# Shaping a nanobody interface against a DUF1643 domain-containing protein

The starting design was a 124-residue nanobody with no reliably defined position on its target, a DUF1643 domain-containing protein. All structures and outcomes below came from a structural model and remain plausible predictions, untested by experiment.

Target sequence: MSMANTIETNSTVKTTAVFSKNRKDRYLLKAEWDSNKKSFAIIMTFPSSADELTLNQTTMLVSNEAIKNDFGSVSIVNVFSSINNEAPKIDKTNTSIVMRECENADTIIVAYGRNTSHEEEKRTF

Starting nanobody: QVQLVESGGGLVQTGDSLRLSCAASGRDFRIILMGWFRQAPGKERELVAAIVLIDGYTYYADFAKGRFTISRDNAKNMLYLRMSSLKPEDTAVYYCAALVLRKSSGSRSLEYYWGQGTQVTVSS

Computed backbone of the complex, before any changes:
């Protein structure tokens, strides 16, 4: 009755991570919040330690950028799947997942480095 | 369609140096990663060195560290492998490979492309 003039909003995000059994490789980190909107994929060099529940700064920045640009999902994939910059060999599982996510995405951005720069890496395919 | 053409292989002696080149050609593509692989008779193909084109990150197999240098010329879509202090165990067919992002009307693909290979033979 004496409540302030407020509104409540809600949202749901489905997150998916794909790891190797020993969790030394991360092949995919995906977040989806609106299936009616465009999909966005970003290719980075190495995966962070983030997972479907534990976000880090890079995951947060990429997701917020996707939301700002009216995308409904983001898929984070990598050239090398090894977490913590371990030097990988050619990994067919990683290649297959990267191909799938890129084929399904409406926009693909290639980015690099631990501290992803927004200037050069936001080139759209 | 992307084509990779290697050159620079040959017969050399132990201790010699050799430079391999790889040219990438085609339309409507962006190269994400390029690398060199090798295959000796009776062995599986193994990664020698790779470079991620957007950030310049380089990877070297243990046997290549300190002896081989991978480099690129972005303007020409050229990849190089400078091999020094060559040993008989470096004898193999060397392959250029590229991970390529292609854009066409309404679709995209991300595929590895391979060259035909160039023979390097190091005599003792």

Residues are numbered sequentially along each chain, without an antibody scheme. Each candidate carried swaps in the nanobody and was compared with the baseline, the best design up to that point.

## 1. Y112W

The first candidate enlarged a CDR3 aromatic, Y112W, whose original contacts could not be assigned. The modelled interface was essentially unchanged, and the starting design remained the baseline. Tryptophan alone left the nanobody's placement uncertain.

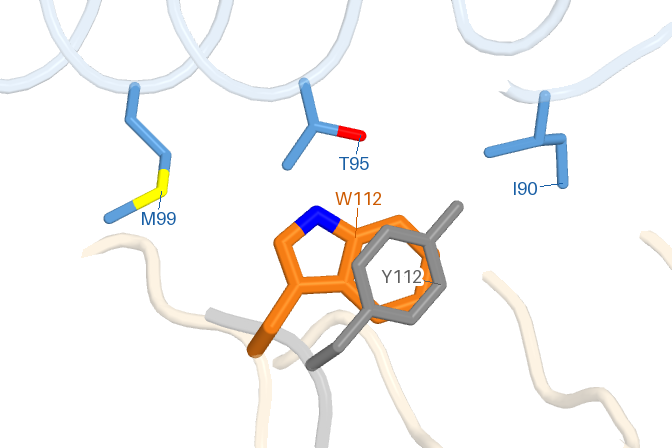
Y112W beside target I90, T95 and M99, with the old side chain gray, the new one orange and target residues blue. The close-ups each come from a single predicted structure, whose polar contacts are dashed; a bond that most other predictions lack is treated as absent in the text.

## 2. S109T and E111D

Two conservative CDR3 swaps, S109T and E111D, likewise replaced residues with no assignable partners. The modelled interface improved, and both were kept. Nanobody D111 rested against target M99, whereas T109 found no consistent partner. These sparse contacts did not explain the gain.

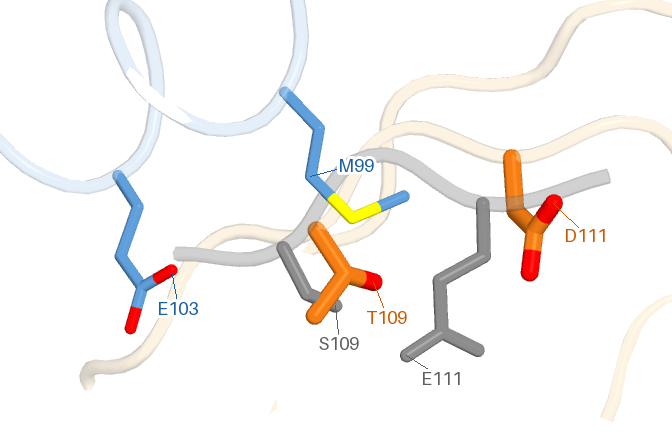
E111D and S109T with target M99 and E103.

## 3. L99F, R102V and Y112W

This candidate combined L99F, R102V and Y112W in CDR3. The leucine had lacked a stable contact, the arginine had grazed target F125, and the tyrosine had lain against target I90 and T95. Together the swaps improved the modelled interface and entered the baseline.

The nanobody shifted: its F99 met target V79 and V98, its W112 met V79, F80 and I90, and its V102 had no regular partner. Framework F37 and L47 reached target F80, and L47 also reached P88, while CDR2 lost contacts with target F80 and T45. The larger aromatics probably suited this hydrophobic patch, although no swap could be credited individually.

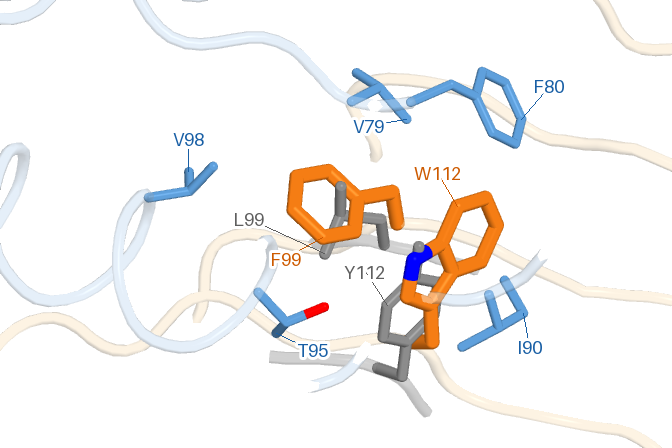
Y112W and L99F with target V79, F80, I90, T95 and V98.

## 4. L53W and L110G

L53W replaced a CDR2 leucine without a steady partner, and L110G removed a CDR3 side chain lying against target I43 and C102. The modelled interface improved, so the pair was carried forward.

Nanobody W53 remained unengaged, and G110 only skimmed target T95, V98, M99 and C102. Framework contacts with target F80 disappeared, as did that between nanobody Y57 and target G113. Glycine may have let the loop settle beside the target helix, but the contacts offered no clear explanation.

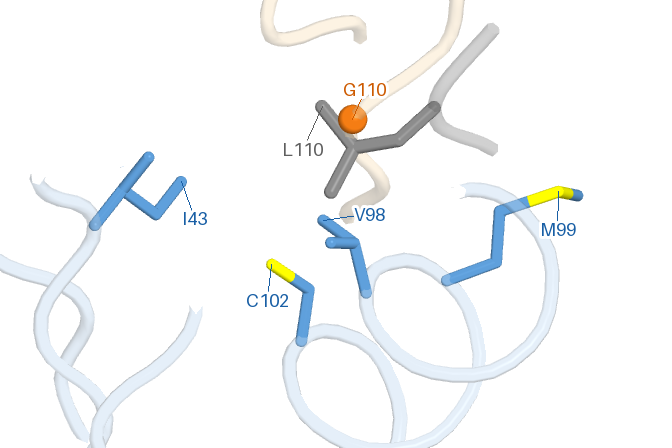
L110G with target I43, V98, M99 and C102.

## 5. D55S

In CDR2, D55S removed the charge from a residue touching target Y112. The modelled interface held level, and the swap was set aside. Serine touched the same tyrosine, suggesting that this contact needed no carboxylate.

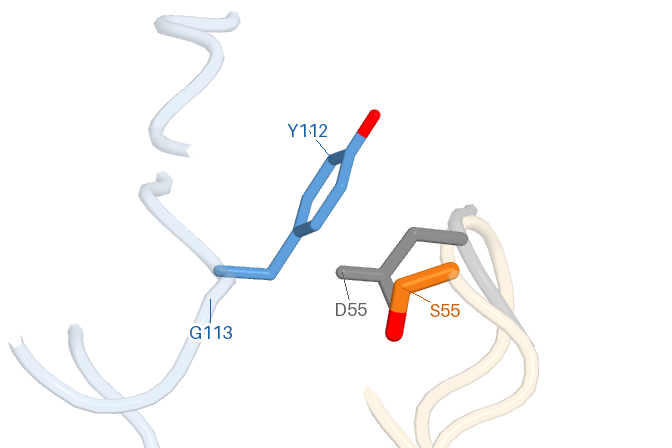
D55S with target Y112 and G113.

## 6. R30M, L101Y and R108H

R30M in CDR1 accompanied L101Y and R108H in CDR3. All the old residues had touched target F125. The leucine had also met target I43 and I108, while nanobody R108 had contacted target I108 and hydrogen-bonded to the backbone of A105 and D106. The modelled interface deteriorated, and the baseline stood.

Nanobody M30 lay against target V110 and F125, but Y101 and H108 retained only target I108. Lost hydrophobic packing or lost hydrogen bonds could have been responsible.

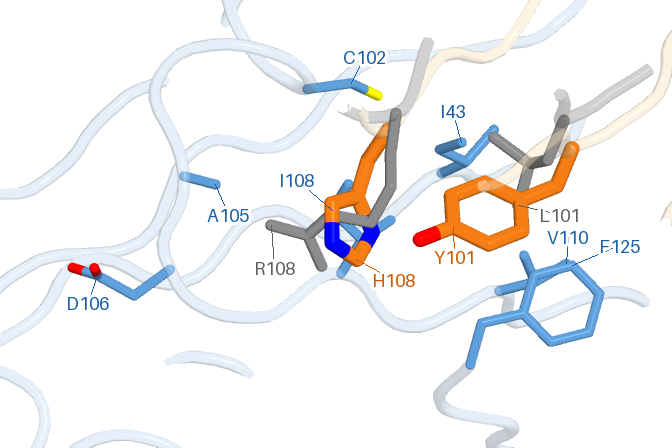
R108H and L101Y with target I43, A105, D106, I108 and F125.

## 7. V52E

V52E put an acid in place of a CDR2 valine that rested on target Y112. This single swap improved the modelled interface and was retained.

Glutamate kept the tyrosine contact and added hydrogen bonds to target T45 and the backbone of G113. Elsewhere, nanobody T109 gained packing against target M99. The longer, polar side chain probably satisfied hydrogen-bond donors that valine could not.

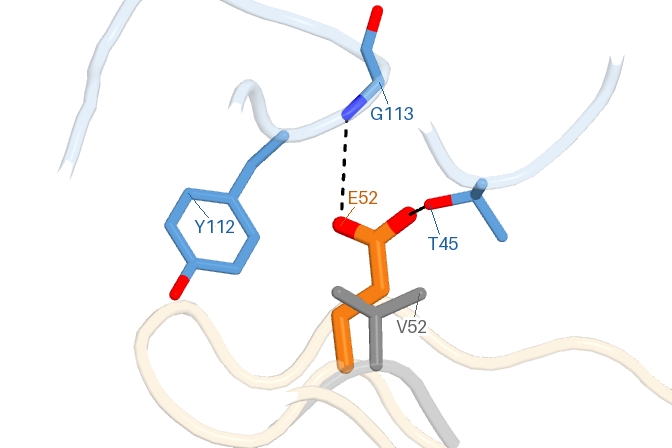
V52E with target T45, Y112 and G113.

## 8. G106S and T109I

CDR3 received G106S and T109I. The glycine had no lasting contact, while the threonine had touched target M99 and hydrogen-bonded to its backbone. With the modelled interface about the same, neither swap was kept.

Nanobody S106 stayed unengaged, and I109 gave up the hydrogen bond while packing against target M99 and E103. A new bond from nanobody S107 to the target C102 backbone may have compensated.

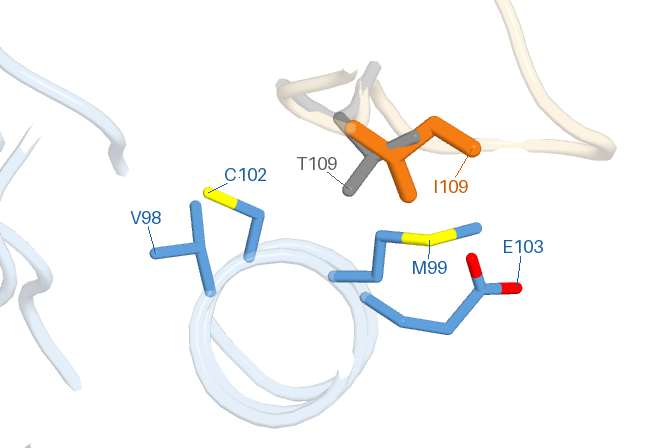
T109I with target V98, M99, C102 and E103.

## 9. I54E, K103R and R108V

I54E altered a CDR2 residue lying on target Y112, while K103R and R108V altered CDR3 residues that, in this baseline, touched only target F125. The modelled interface improved, making this candidate the baseline.

Nanobody E54 kept the tyrosine contact and formed a salt bridge with target R123. Its R103 and V108 both met target F125, the valine also reaching I108, and its I32 backbone gained a hydrogen bond to target Y112. Charge pairing and hydrophobic packing plausibly contributed, in unknown shares.

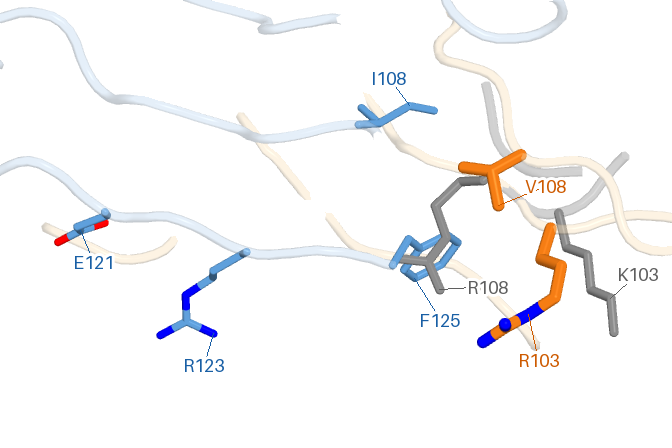
R108V and K103R with target I108, E121, R123 and F125.

## 10. S104T and S107R

S104T and S107R replaced CDR3 serines, the former without a stable partner and the latter brushing target E103. Little changed in the modelled interface, and the baseline was retained. Nanobody T104 remained free, while R107 hydrogen-bonded to the target E103 backbone, a gain perhaps offset by nanobody R103 leaving target F125.

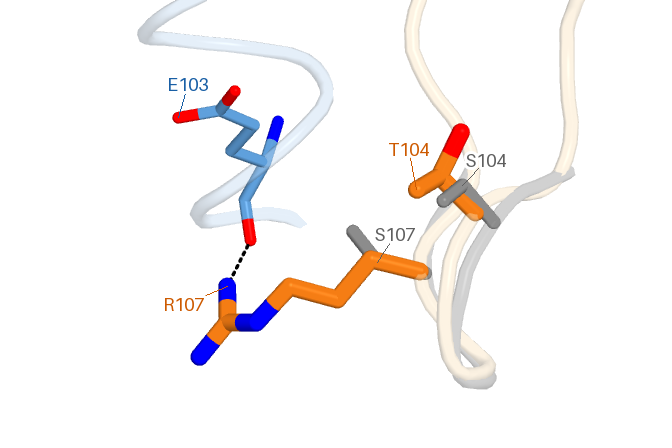
S107R and S104T with target E103.

## 11. I32V and D55S

Here I32V in CDR1 was paired with D55S. The isoleucine had contacted target V110 and Y112, bonding to the latter through its own backbone. The aspartate had touched target Y112 and by now formed a salt bridge with R114. The modelled interface neither improved nor deteriorated, and the pair was dropped.

Valine preserved the isoleucine's contacts. Serine kept only the tyrosine contact, and nanobody Y57 also left target R114, suggesting that this arginine contributed little.

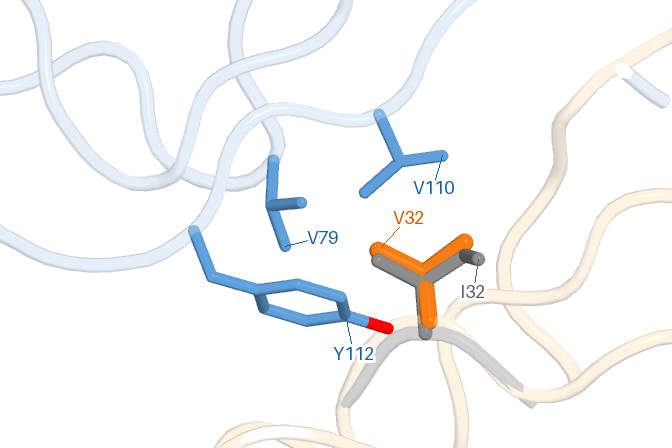
I32V with target V79, V110 and Y112.

## 12. V102L and S107T

V102L and S107T enlarged CDR3 residues that had grazed target F125 and E103, respectively. The modelled interface was comparable, leaving the baseline in place. Neither new residue held a contact, and nanobody V108 lost target F125. Both swapped positions appeared peripheral.

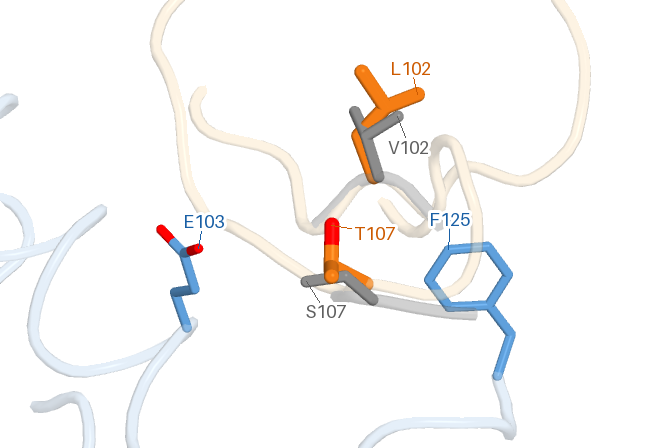
V102L and S107T with target E103 and F125.

## 13. I32V, D55S and S107R

I32V, D55S and S107R were next combined. The isoleucine had touched target V110 and Y112, the aspartate Y112 and R114, and the serine, faintly, E103. No appreciable change in the modelled interface followed, and none was adopted. Valine again preserved its contacts, serine lost the salt bridge, and arginine merely brushed target E103, consistent with tolerance at these positions.

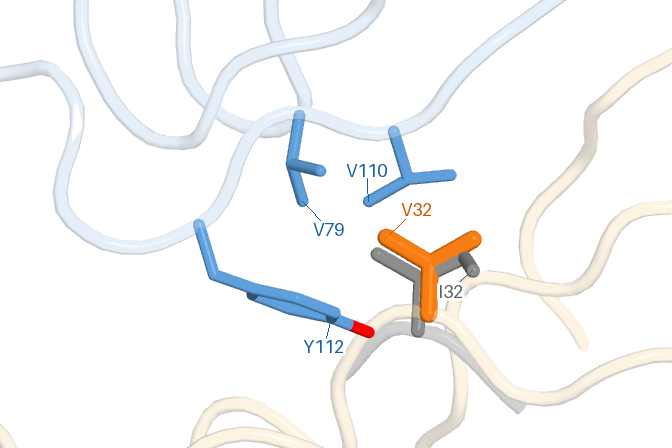
I32V beside target V79, V110 and Y112.

## 14. R30F, L33R and Y59F

R30F and L33R in CDR1 were joined by Y59F in CDR2. The arginine had contacted target V110, F125 and the like-charged R123; the leucine, V79 and F80; and the tyrosine, T45 and F46. The modelled interface deteriorated sharply, and the candidate was discarded.

The nanobody could no longer be placed reliably, so no new contacts could be assigned. Forcing a charge from nanobody position 33 into a hydrophobic patch was a likely cause, though that swap was not tested alone.

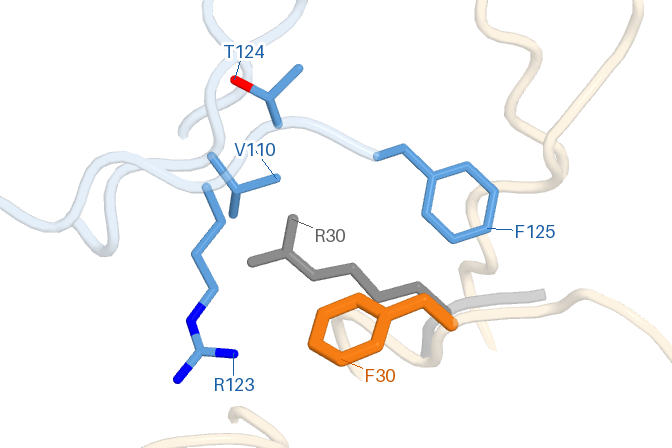
R30F, overlaid on the baseline pose, with target V110, R123, T124 and F125.

## 15. S107E

S107E introduced an acid where the CDR3 serine had lightly touched target E103. The modelled interface stayed much as it was, and the baseline kept serine. Glutamate made equally marginal contact, probably too little for repulsion to matter.

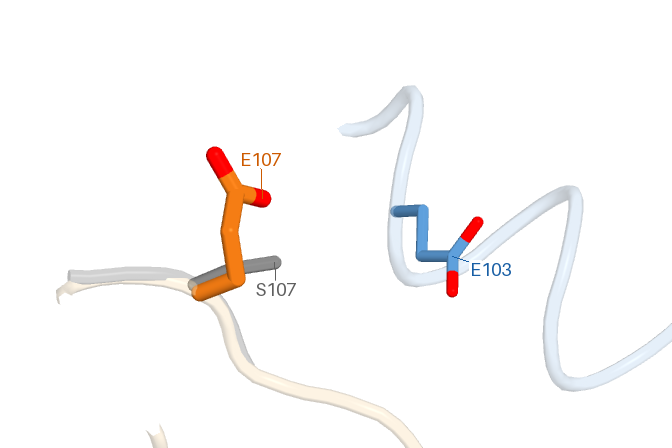
S107E with target E103.

## 16. A50V and E52M

Within CDR2, A50V replaced an alanine with no regular partner, and E52M replaced the glutamate that bonded to target T45 and rested on Y112. The modelled interface deteriorated, so both were rejected.

Nanobody V50 reached target F80, while M52 touched target T45 and Y112 without the hydrogen bond. Nanobody L47 moved from target P88 to F80, its Y59 exchanged T45 for P88, and its Y57 left R114. The missing bond, crowding by valine, or both may have accounted for the decline.

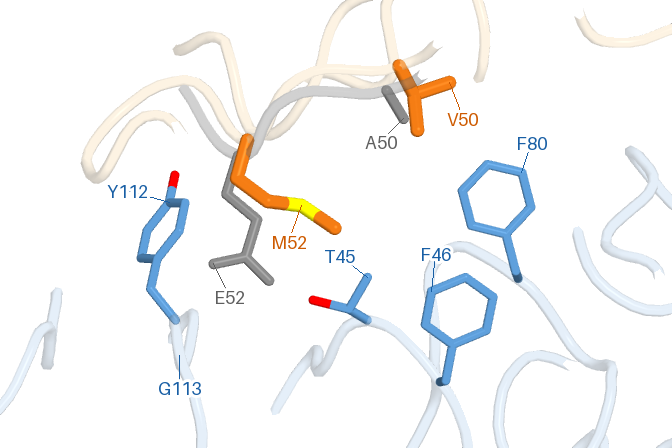
E52M and A50V with target T45, F46, F80, Y112 and G113.

## What the predictions favored

Candidate 9 was the best design overall, carrying V52E, L53W, I54E, L99F, R102V, K103R, R108V, S109T, L110G, E111D and Y112W. Its interface was confidently predicted and greatly improved over the start.

Final nanobody: QVQLVESGGGLVQTGDSLRLSCAASGRDFRIILMGWFRQAPGKERELVAAIEWEDGYTYYADFAKGRFTISRDNAKNMLYLRMSSLKPEDTAVYYCAAFVLVRSSGSVTGDWYWGQGTQVTVSS

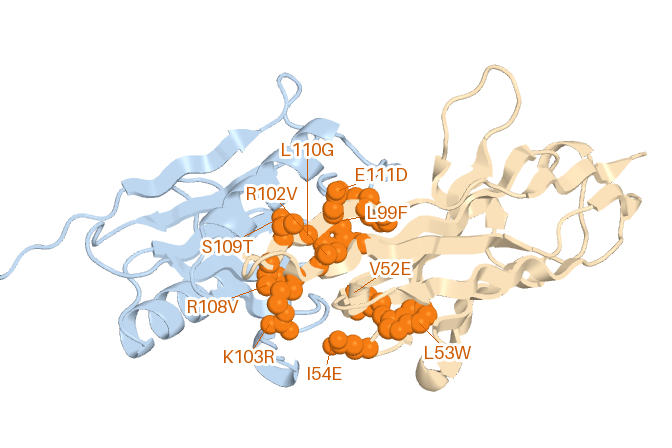
The final complex, with the target pale blue, the nanobody pale orange and side chains differing from the start as orange spheres.

The predictions favored hydrophobic coverage of two target regions. Nanobody L33, F99 and W112, supported by framework F37 and W114, covered target V79, F80, I90 and V98. Nanobody I32, L101 and V108 supplied aliphatic side chains to target I43, I108, V110 and F125.

Beside target Y112, they favored polar CDR2 residues: a hydrogen-bonding glutamate at nanobody position 52, the only gain traced to a single swap, and possibly another at 54 facing target R123. Nanobody positions 55 and 107 tolerated every replacement tried. The changes to avoid, each inferred from combined swaps, were a charge at nanobody position 33, a bulky polar ring at 101 and loss of hydrogen bonding at 52.